A binder at this site has to deal with a surface made largely of loops, where arginines and acidic side chains lie among aromatic and other nonpolar groups. Covering such a surface means displacing water without leaving charged or polar atoms short of partners. The target was a DUF192 domain-containing protein from Methylomonas, possibly a single domain of it, and the binder was a 94-residue minibinder. All the structures and binding effects here were predicted, and none was measured.

Target sequence: MTLSETRILLLLMWLTTFSCRLEAASQDSGFNTLINLPDQHLALWVSVAADRDSRERGLMHRRELGRREGMLFVYPSARRISIWMKNTLLPLDVLFLDDSGRVVAILDNLPPCRRDPCRVYQMARATKYMLEVNAGFAADNGISIGQALALPEVPYAEE

Starting binder: MLKKLSEKDLPKEVKGVKIVKTYPKGDSIIIELEDGSIMKIEDNNDGRLAVFIKDKDGEETSFYVKRKDPDDENNELTLEDLEEIIKKYKKYLQ

Here is the predicted structure of the unmutated complex.
Amino acid sequence: MTLSETRILLLLMWLTTFSCRLEAASQDSGFNTLINLPDQHLALWVSVAADRDSRERGLMHRRELGRREGMLFVYPSARRISIWMKNTLLPLDVLFLDDSGRVVAILDNLPPCRRDPCRVYQMARATKYMLEVNAGFAADNGISIGQALALPEVPYAEE
Amino acid sequence: MLKKLSEKDLPKEVKGVKIVKTYPKGDSIIIELEDGSIMKIEDNNDGRLAVFIKDKDGEETSFYVKRKDPDDENNELTLEDLEEIIKKYKKYLQ
Repeated sequence: MTLSETRILLLLMWLTTFSCRLEAASQDSGFNTLINLPDQHLALWVSVAADRDSRERGLMHRRELGRREGMLFVYPSARRISIWMKNTLLPLDVLFLDDSGRVVAILDNLPPCRRDPCRVYQMARATKYMLEVNAGFAADNGISIGQALALPEVPYAEE
Repeated sequence: MLKKLSEKDLPKEVKGVKIVKTYPKGDSIIIELEDGSIMKIEDNNDGRLAVFIKDKDGEETSFYVKRKDPDDENNELTLEDLEEIIKKYKKYLQ
């Protein structure tokens, strides 16, 4: 193997390693899934919570949330979702979505809860999706019951 | 579905709180307490029980309790779960 062949191989290894690092870094974004709201002509960037641990953690301990950011909770099947605001430092609006992405219920302006007991909110209607955004989002953008959001491709949800 | 304790395991009193009756209703277990409170317990399907209590005066309390055995195939409300529920309820009344 000549010196020029060795230098070429080292350069190729460096470029391959660099490319892998860039791809890994770009995949670390927390709010990287798009939800379109066609009726409002806006888009949300969401983090997707599709397993038990991420759904339980939710937006706990976050000190800020962008005005076009949120969290989409995904369950393996529709159920009467219940939630609380324990350790959630930001007030939130919560949108409950059916299988087609239609808004079936809204809890607006849920207050932070820093100390037990934290109220448990439970919906009467079963849904598979729940979307958390900043408080005021629904009112400010005229979000209404029955409106459809463009749901993204989401990972397979766990129990 | 969350299943209630069997009759032989059903206590008449837990942590000083007297139970009048226990029965299933929909996806919930309902427990009526001697003081007139009604307790609704439901499996949240995430390792927790959701508990909703309405006292005789209409005051409402709700909280989660972590299940002792969330993977139990029988999906039964255990005495340990019930003891923890009552313990938390008494704490929150103070």

In the starting model, binder strand residues F52, S62 and Y64 gathered around target V120, and binder Y92 reached from a helix to target D116 and P117. Binder E42 formed a salt bridge with target R80, which also lay close to the like charge of binder K40. Each step made one mutation in the running best, initially this design.

Step 1 was D46N, in a binder loop, and predicted binding was weaker. The aspartate had rested against target R52, whereas the variant could not be placed reliably on the target. Asparagine keeps the shape but drops the negative charge, which suggests that the charge mattered even without a modelled salt bridge.

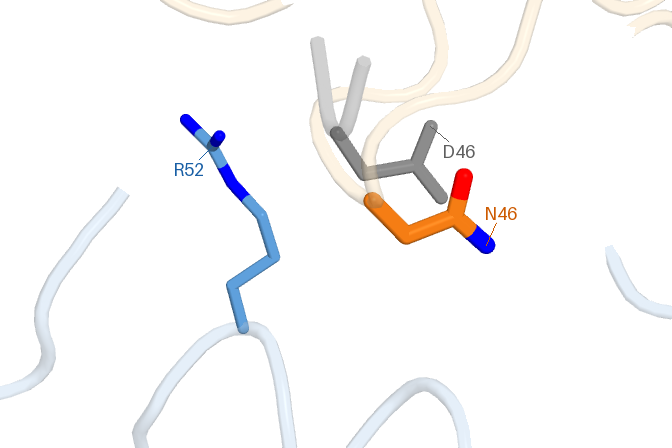
D46N beside target R52, with the old side chain in gray, the new one in orange and the target residue in blue. Throughout, dashed lines are the polar contacts of just the one model drawn; the text follows the consensus of the predictions, so the two can differ.

Step 2 tried D46Y and gave a far poorer predicted binder. No dependable binding mode emerged to compare with the original contact at target R52. Tyrosine both removes the charge and adds a bulky ring, and either could have been costly.

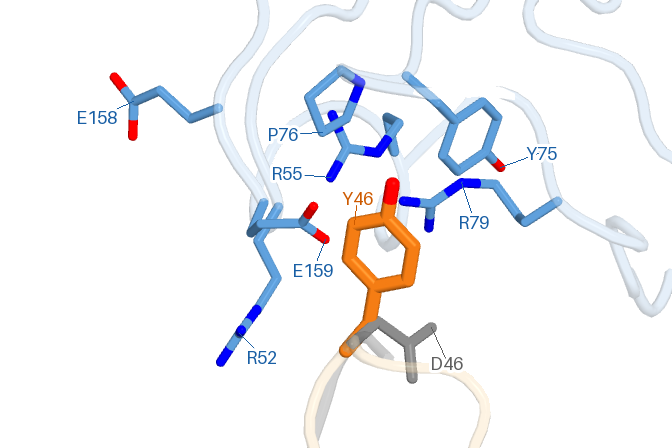
The D46Y variant laid onto the earlier pose, with target R52, R55, Y75, P76, R79, E158 and E159.

With D27G in step 3, predicted affinity was lower. This binder loop residue had only grazed target R80, and the glycine variant's position on the target was uncertain. Losing a negative charge near an arginine, or loosening the loop, might account for it.

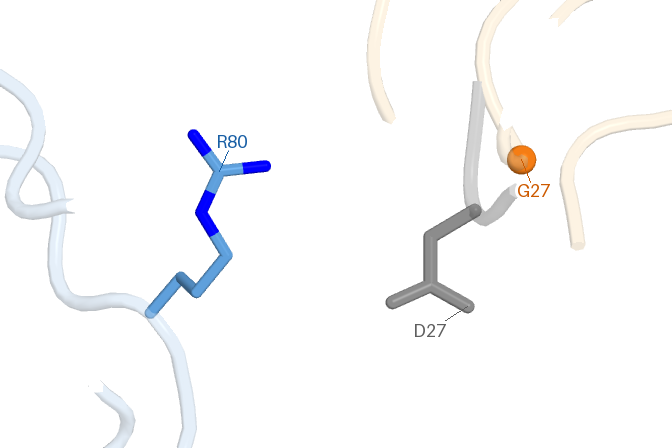
D27G with target R80.

Step 4, S28N in the binder's second strand, was predicted to bind more weakly. The serine had also made only marginal contact with target R80, and the variant gave no trustworthy complex, so the contacts offered little explanation. The starting design remained the running best.

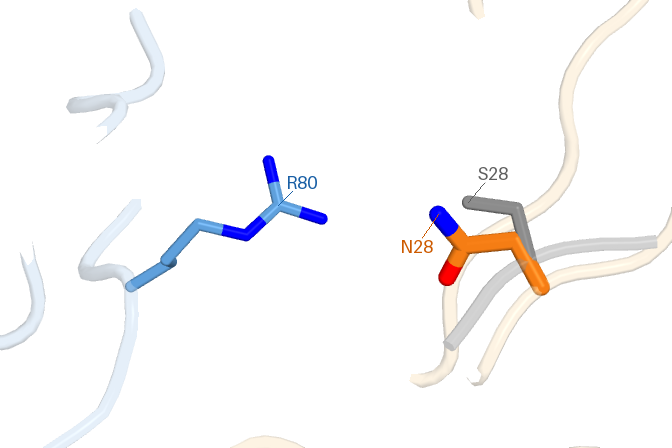
The S28N variant superimposed on the earlier pose, with target R80.

Step 5 introduced N44D in a binder loop, and predicted binding was much stronger. The asparagine had hydrogen-bonded to target S82, while the aspartate merely brushed target R79 and S82. The gains appeared next door: the backbone of binder N45 formed a hydrogen bond with target R79, and binder D46 went from simple contact with target R52 to salt bridges with R52 and R55. The extra negative charge plausibly helped the loop settle among these arginines. N44D was carried forward.

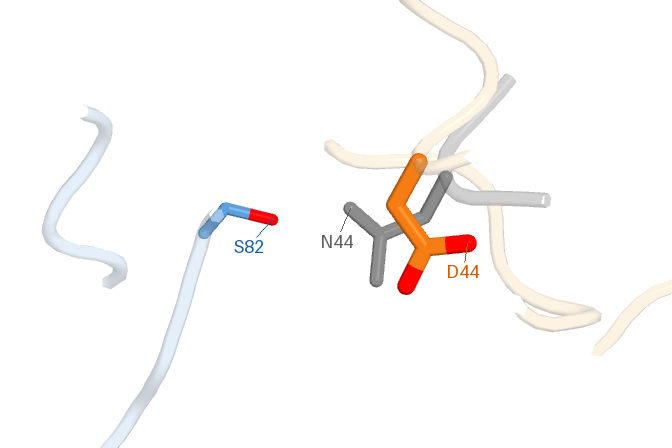
N44D with target S82.

In step 6, E7S, the modelled interface improved. Neither glutamate nor serine held a steady target contact from this loop near the binder's N terminus, but binder L2 now leaned against target R79. The effect may have been an indirect shift of that segment, though the contacts did not show how. E7S joined N44D in the running best.

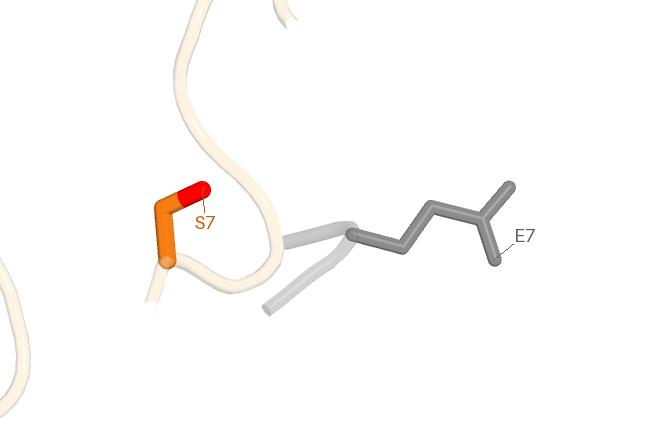
E7S with the old binder laid onto the new pose and no target residue near enough to draw.

Step 7 made Y64F in the binder's fifth strand, and predicted affinity was higher. The tyrosine had hydrogen-bonded to target S82 and to the backbone of S82 and I83. Phenylalanine gave up those bonds but kept the ring against target S82, I83, W84 and V120, and binder R48 gained a hydrogen bond to the target S82 backbone. Removing the hydroxyl may have freed that backbone for another partner. A buried hydroxyl has to repay the cost of leaving water, so its hydrogen bonds are not always a net gain. Y64F was kept.

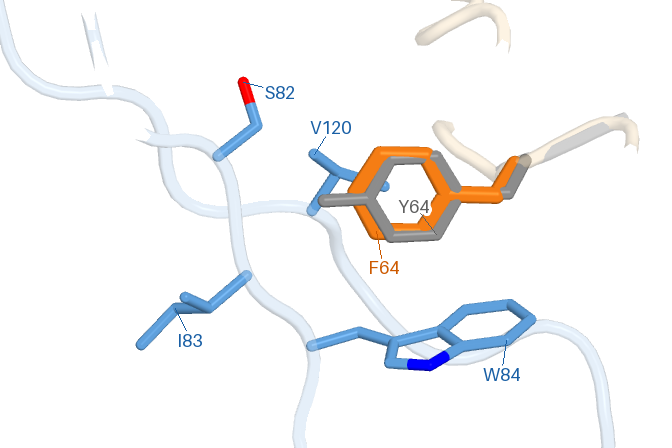
Y64F among target S82, I83, W84 and V120.

Step 8 put S62F on the same strand, and predicted binding was far weaker. The serine had sat against target V120 and hydrogen-bonded to its backbone, but the variant found no convincing placement. Phenylalanine has no side-chain group to make such a bond, and it was probably too large for so close an approach.

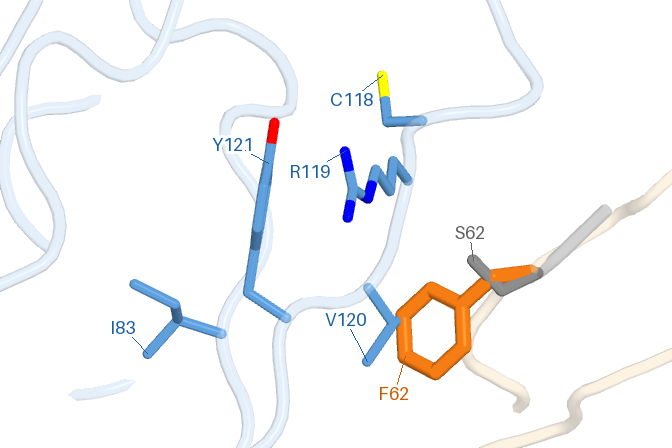
The S62F variant laid onto the earlier pose, with target I83, C118, R119, V120 and Y121.

Step 9, S62E, produced a much poorer predicted binder. The serine's close fit with target V120 again gave way to an unreliable complex. Glutamate is longer, cannot ordinarily donate a hydrogen bond and is expensive to bury. Both replacements pointed to a preference for a small, neutral, polar side chain.

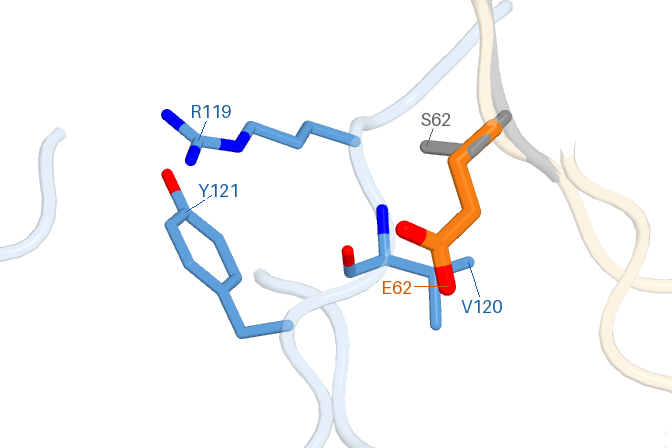
The S62E variant overlaid on the earlier pose, with target R119, V120 and Y121.

After A50L in step 10, the modelled interface deteriorated. The alanine, on the binder's fourth strand, had scarcely reached target S82 and V120. Leucine pressed against target S82 and Q122, but binder F52 lost its own contact with Q122. The larger side chain seemed to gain its contacts at a neighbour's expense.

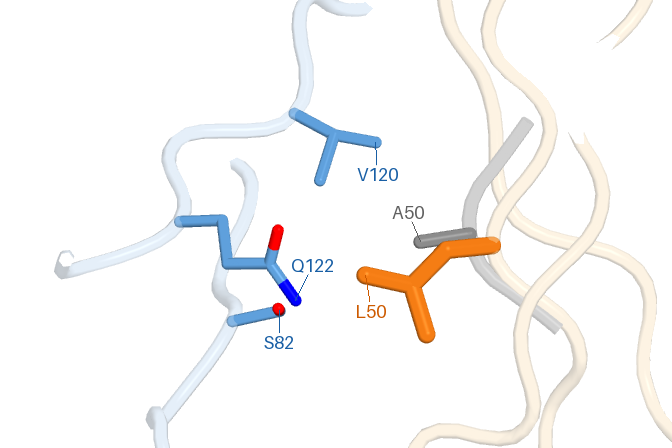
A50L with target S82, V120 and Q122.

Step 11 placed Y92K in the binder's helix, and predicted affinity was far lower. The tyrosine had lain against target D116 and P117. Lysine made no lasting contact, despite the nearby aspartate, and binder T61 also lost touch with target P117. Aromatic rings stack well on proline, and a flexible charged chain was apparently no substitute.

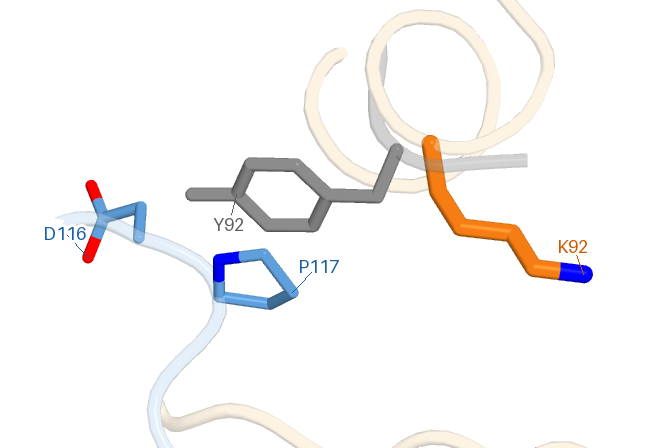
Y92K with target D116 and P117.

With F64W in step 12, the design was predicted to bind much more weakly. Tryptophan kept the phenylalanine's contacts with target S82, I83, W84 and V120 and added a hydrogen bond to S82, but binder R48 lost its bond to the target S82 backbone. Tyrosine had shown a similar pattern, so a larger ring bearing a hydrogen-bond donor may have competed with binder R48 or crowded it out.

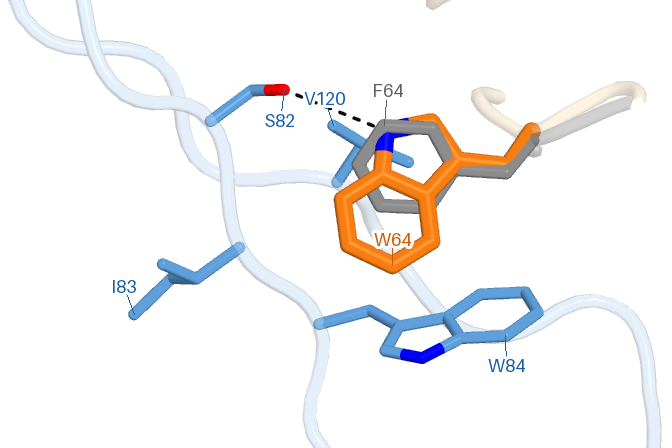
F64W among target S82, I83, W84 and V120.

Step 13 was D46L, and the modelled interface deteriorated sharply. The salt bridges to target R52 and R55 disappeared. Leucine instead touched target Y75 and R79 and made a backbone hydrogen bond to R52, while the backbone of binder D44 bonded to target R79. These additions evidently did not make up for the lost charge pairing.

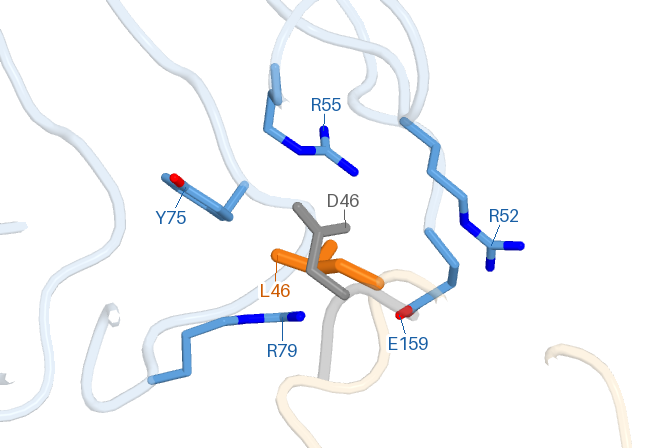
D46L with target R52, R55, Y75, R79 and E159.

Step 14 tested Y92V, and predicted binding was weaker. Valine retained the contact with target P117 but not with D116, and binder T61 again came away from P117. The penalty was smaller than for lysine, consistent with a short nonpolar group doing part of the ring's job.

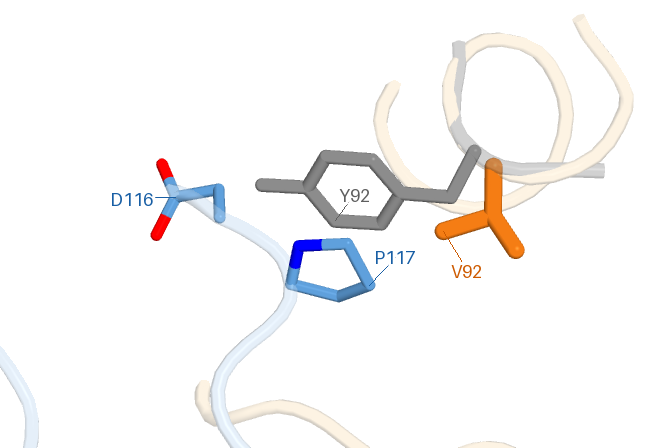
Y92V with target D116 and P117.

F64L, in step 15, left predicted affinity about the same. Leucine still met target W84 and V120 but no longer S82 or I83, and binder D46 picked up a contact with target Y75. Nonpolar contact therefore appeared to matter more here than aromaticity. The running best kept F64.

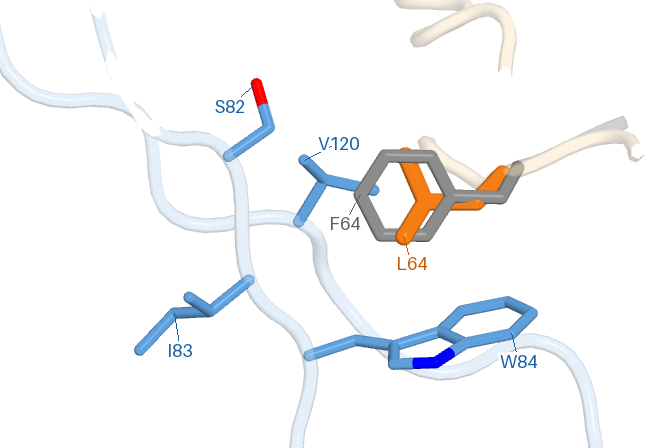
F64L among target S82, I83, W84 and V120.

Step 16 made K66H in the binder's fifth strand, with essentially no change in predicted binding. The lysine's salt bridge to target E56 became a hydrogen bond, the histidine ring met target W84, and binder R48 formed its own salt bridge with E56. The losses and gains may have cancelled, and the mutation was not adopted.

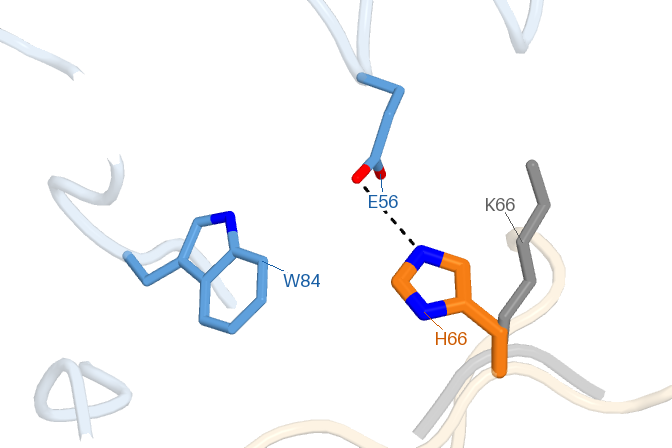
K66H with target E56 and W84.

Step 17, D46E, gave a comparable predicted binder. The longer acid paired with target R55 and R79 instead of R52 and R55 and touched target Y75, while binder N45 lost its backbone bond to R79. Of the replacements tried at this position, only this one kept the charge and only this one avoided a penalty, suggesting that the arginines could accept a carboxylate in more than one place. The running best retained D46.

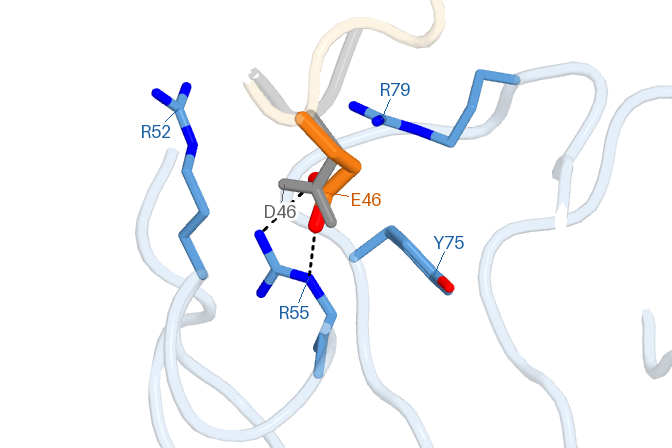
D46E with target R52, R55, Y75 and R79.

In step 18, F63M on the binder's fifth strand, predicted binding held roughly steady. Both side chains only skimmed target C118 and V120, as expected of a peripheral position. Binder T61 lost its contact with target P117, so that loss alone probably did not explain the penalties at binder position 92. The mutation was not kept.

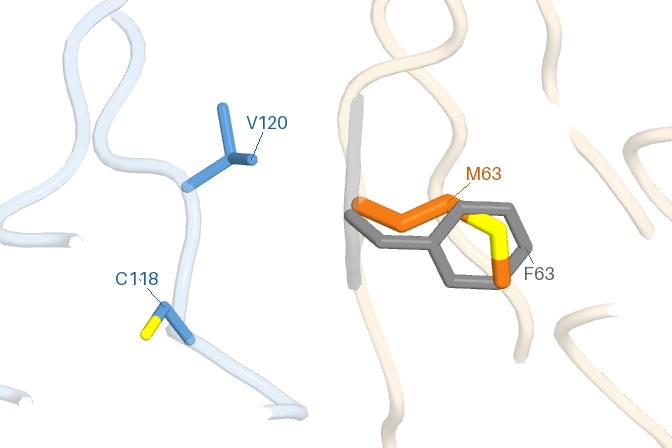
F63M with target C118 and V120.

The best design overall carried E7S, N44D and Y64F. It was predicted to bind far more tightly than the starting design, and its interface was modelled with confidence.

Final binder: MLKKLSSKDLPKEVKGVKIVKTYPKGDSIIIELEDGSIMKIEDDNDGRLAVFIKDKDGEETSFFVKRKDPDDENNELTLEDLEEIIKKYKKYLQ

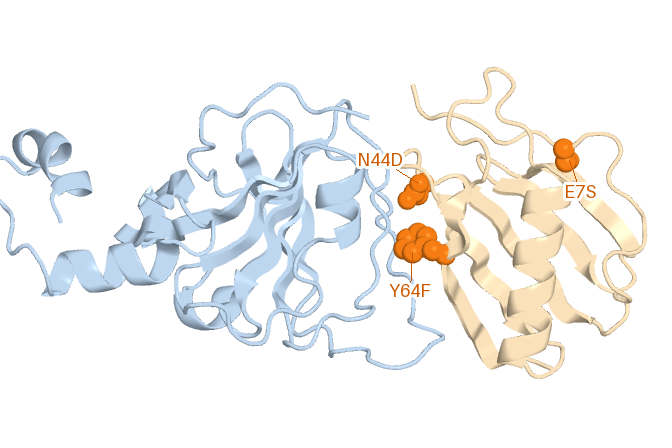
The whole final complex, with the target in pale blue, the binder in pale orange and the side chains that differ from the start as orange spheres.

Taken together, the predictions favored an acidic binder loop facing target R52, R55 and R79, with aspartate at position 44 and either aspartate or glutamate at 46. Against target W84 and V120, they favored a purely nonpolar side chain at binder position 64, either phenylalanine or leucine. They also favored a small serine at binder position 62, bonded to the target V120 backbone, and tyrosine at 92 over target P117. Binder F52 against target V120 and Q122, and the salt bridges from binder E42 to target R80 and binder D71 to target R52, were part of the final model but were never varied. Binder position 66 accepted lysine or histidine opposite target E56.

The binder changes to avoid, by these predictions, were a neutral residue at 46, bulk or negative charge at 62, a ring with a polar group at 64, leucine at 50, lysine or valine at 92, and D27G or S28N near target R80. New contacts were no guarantee of stronger predicted binding when they cost an existing salt bridge or a neighbour's contact.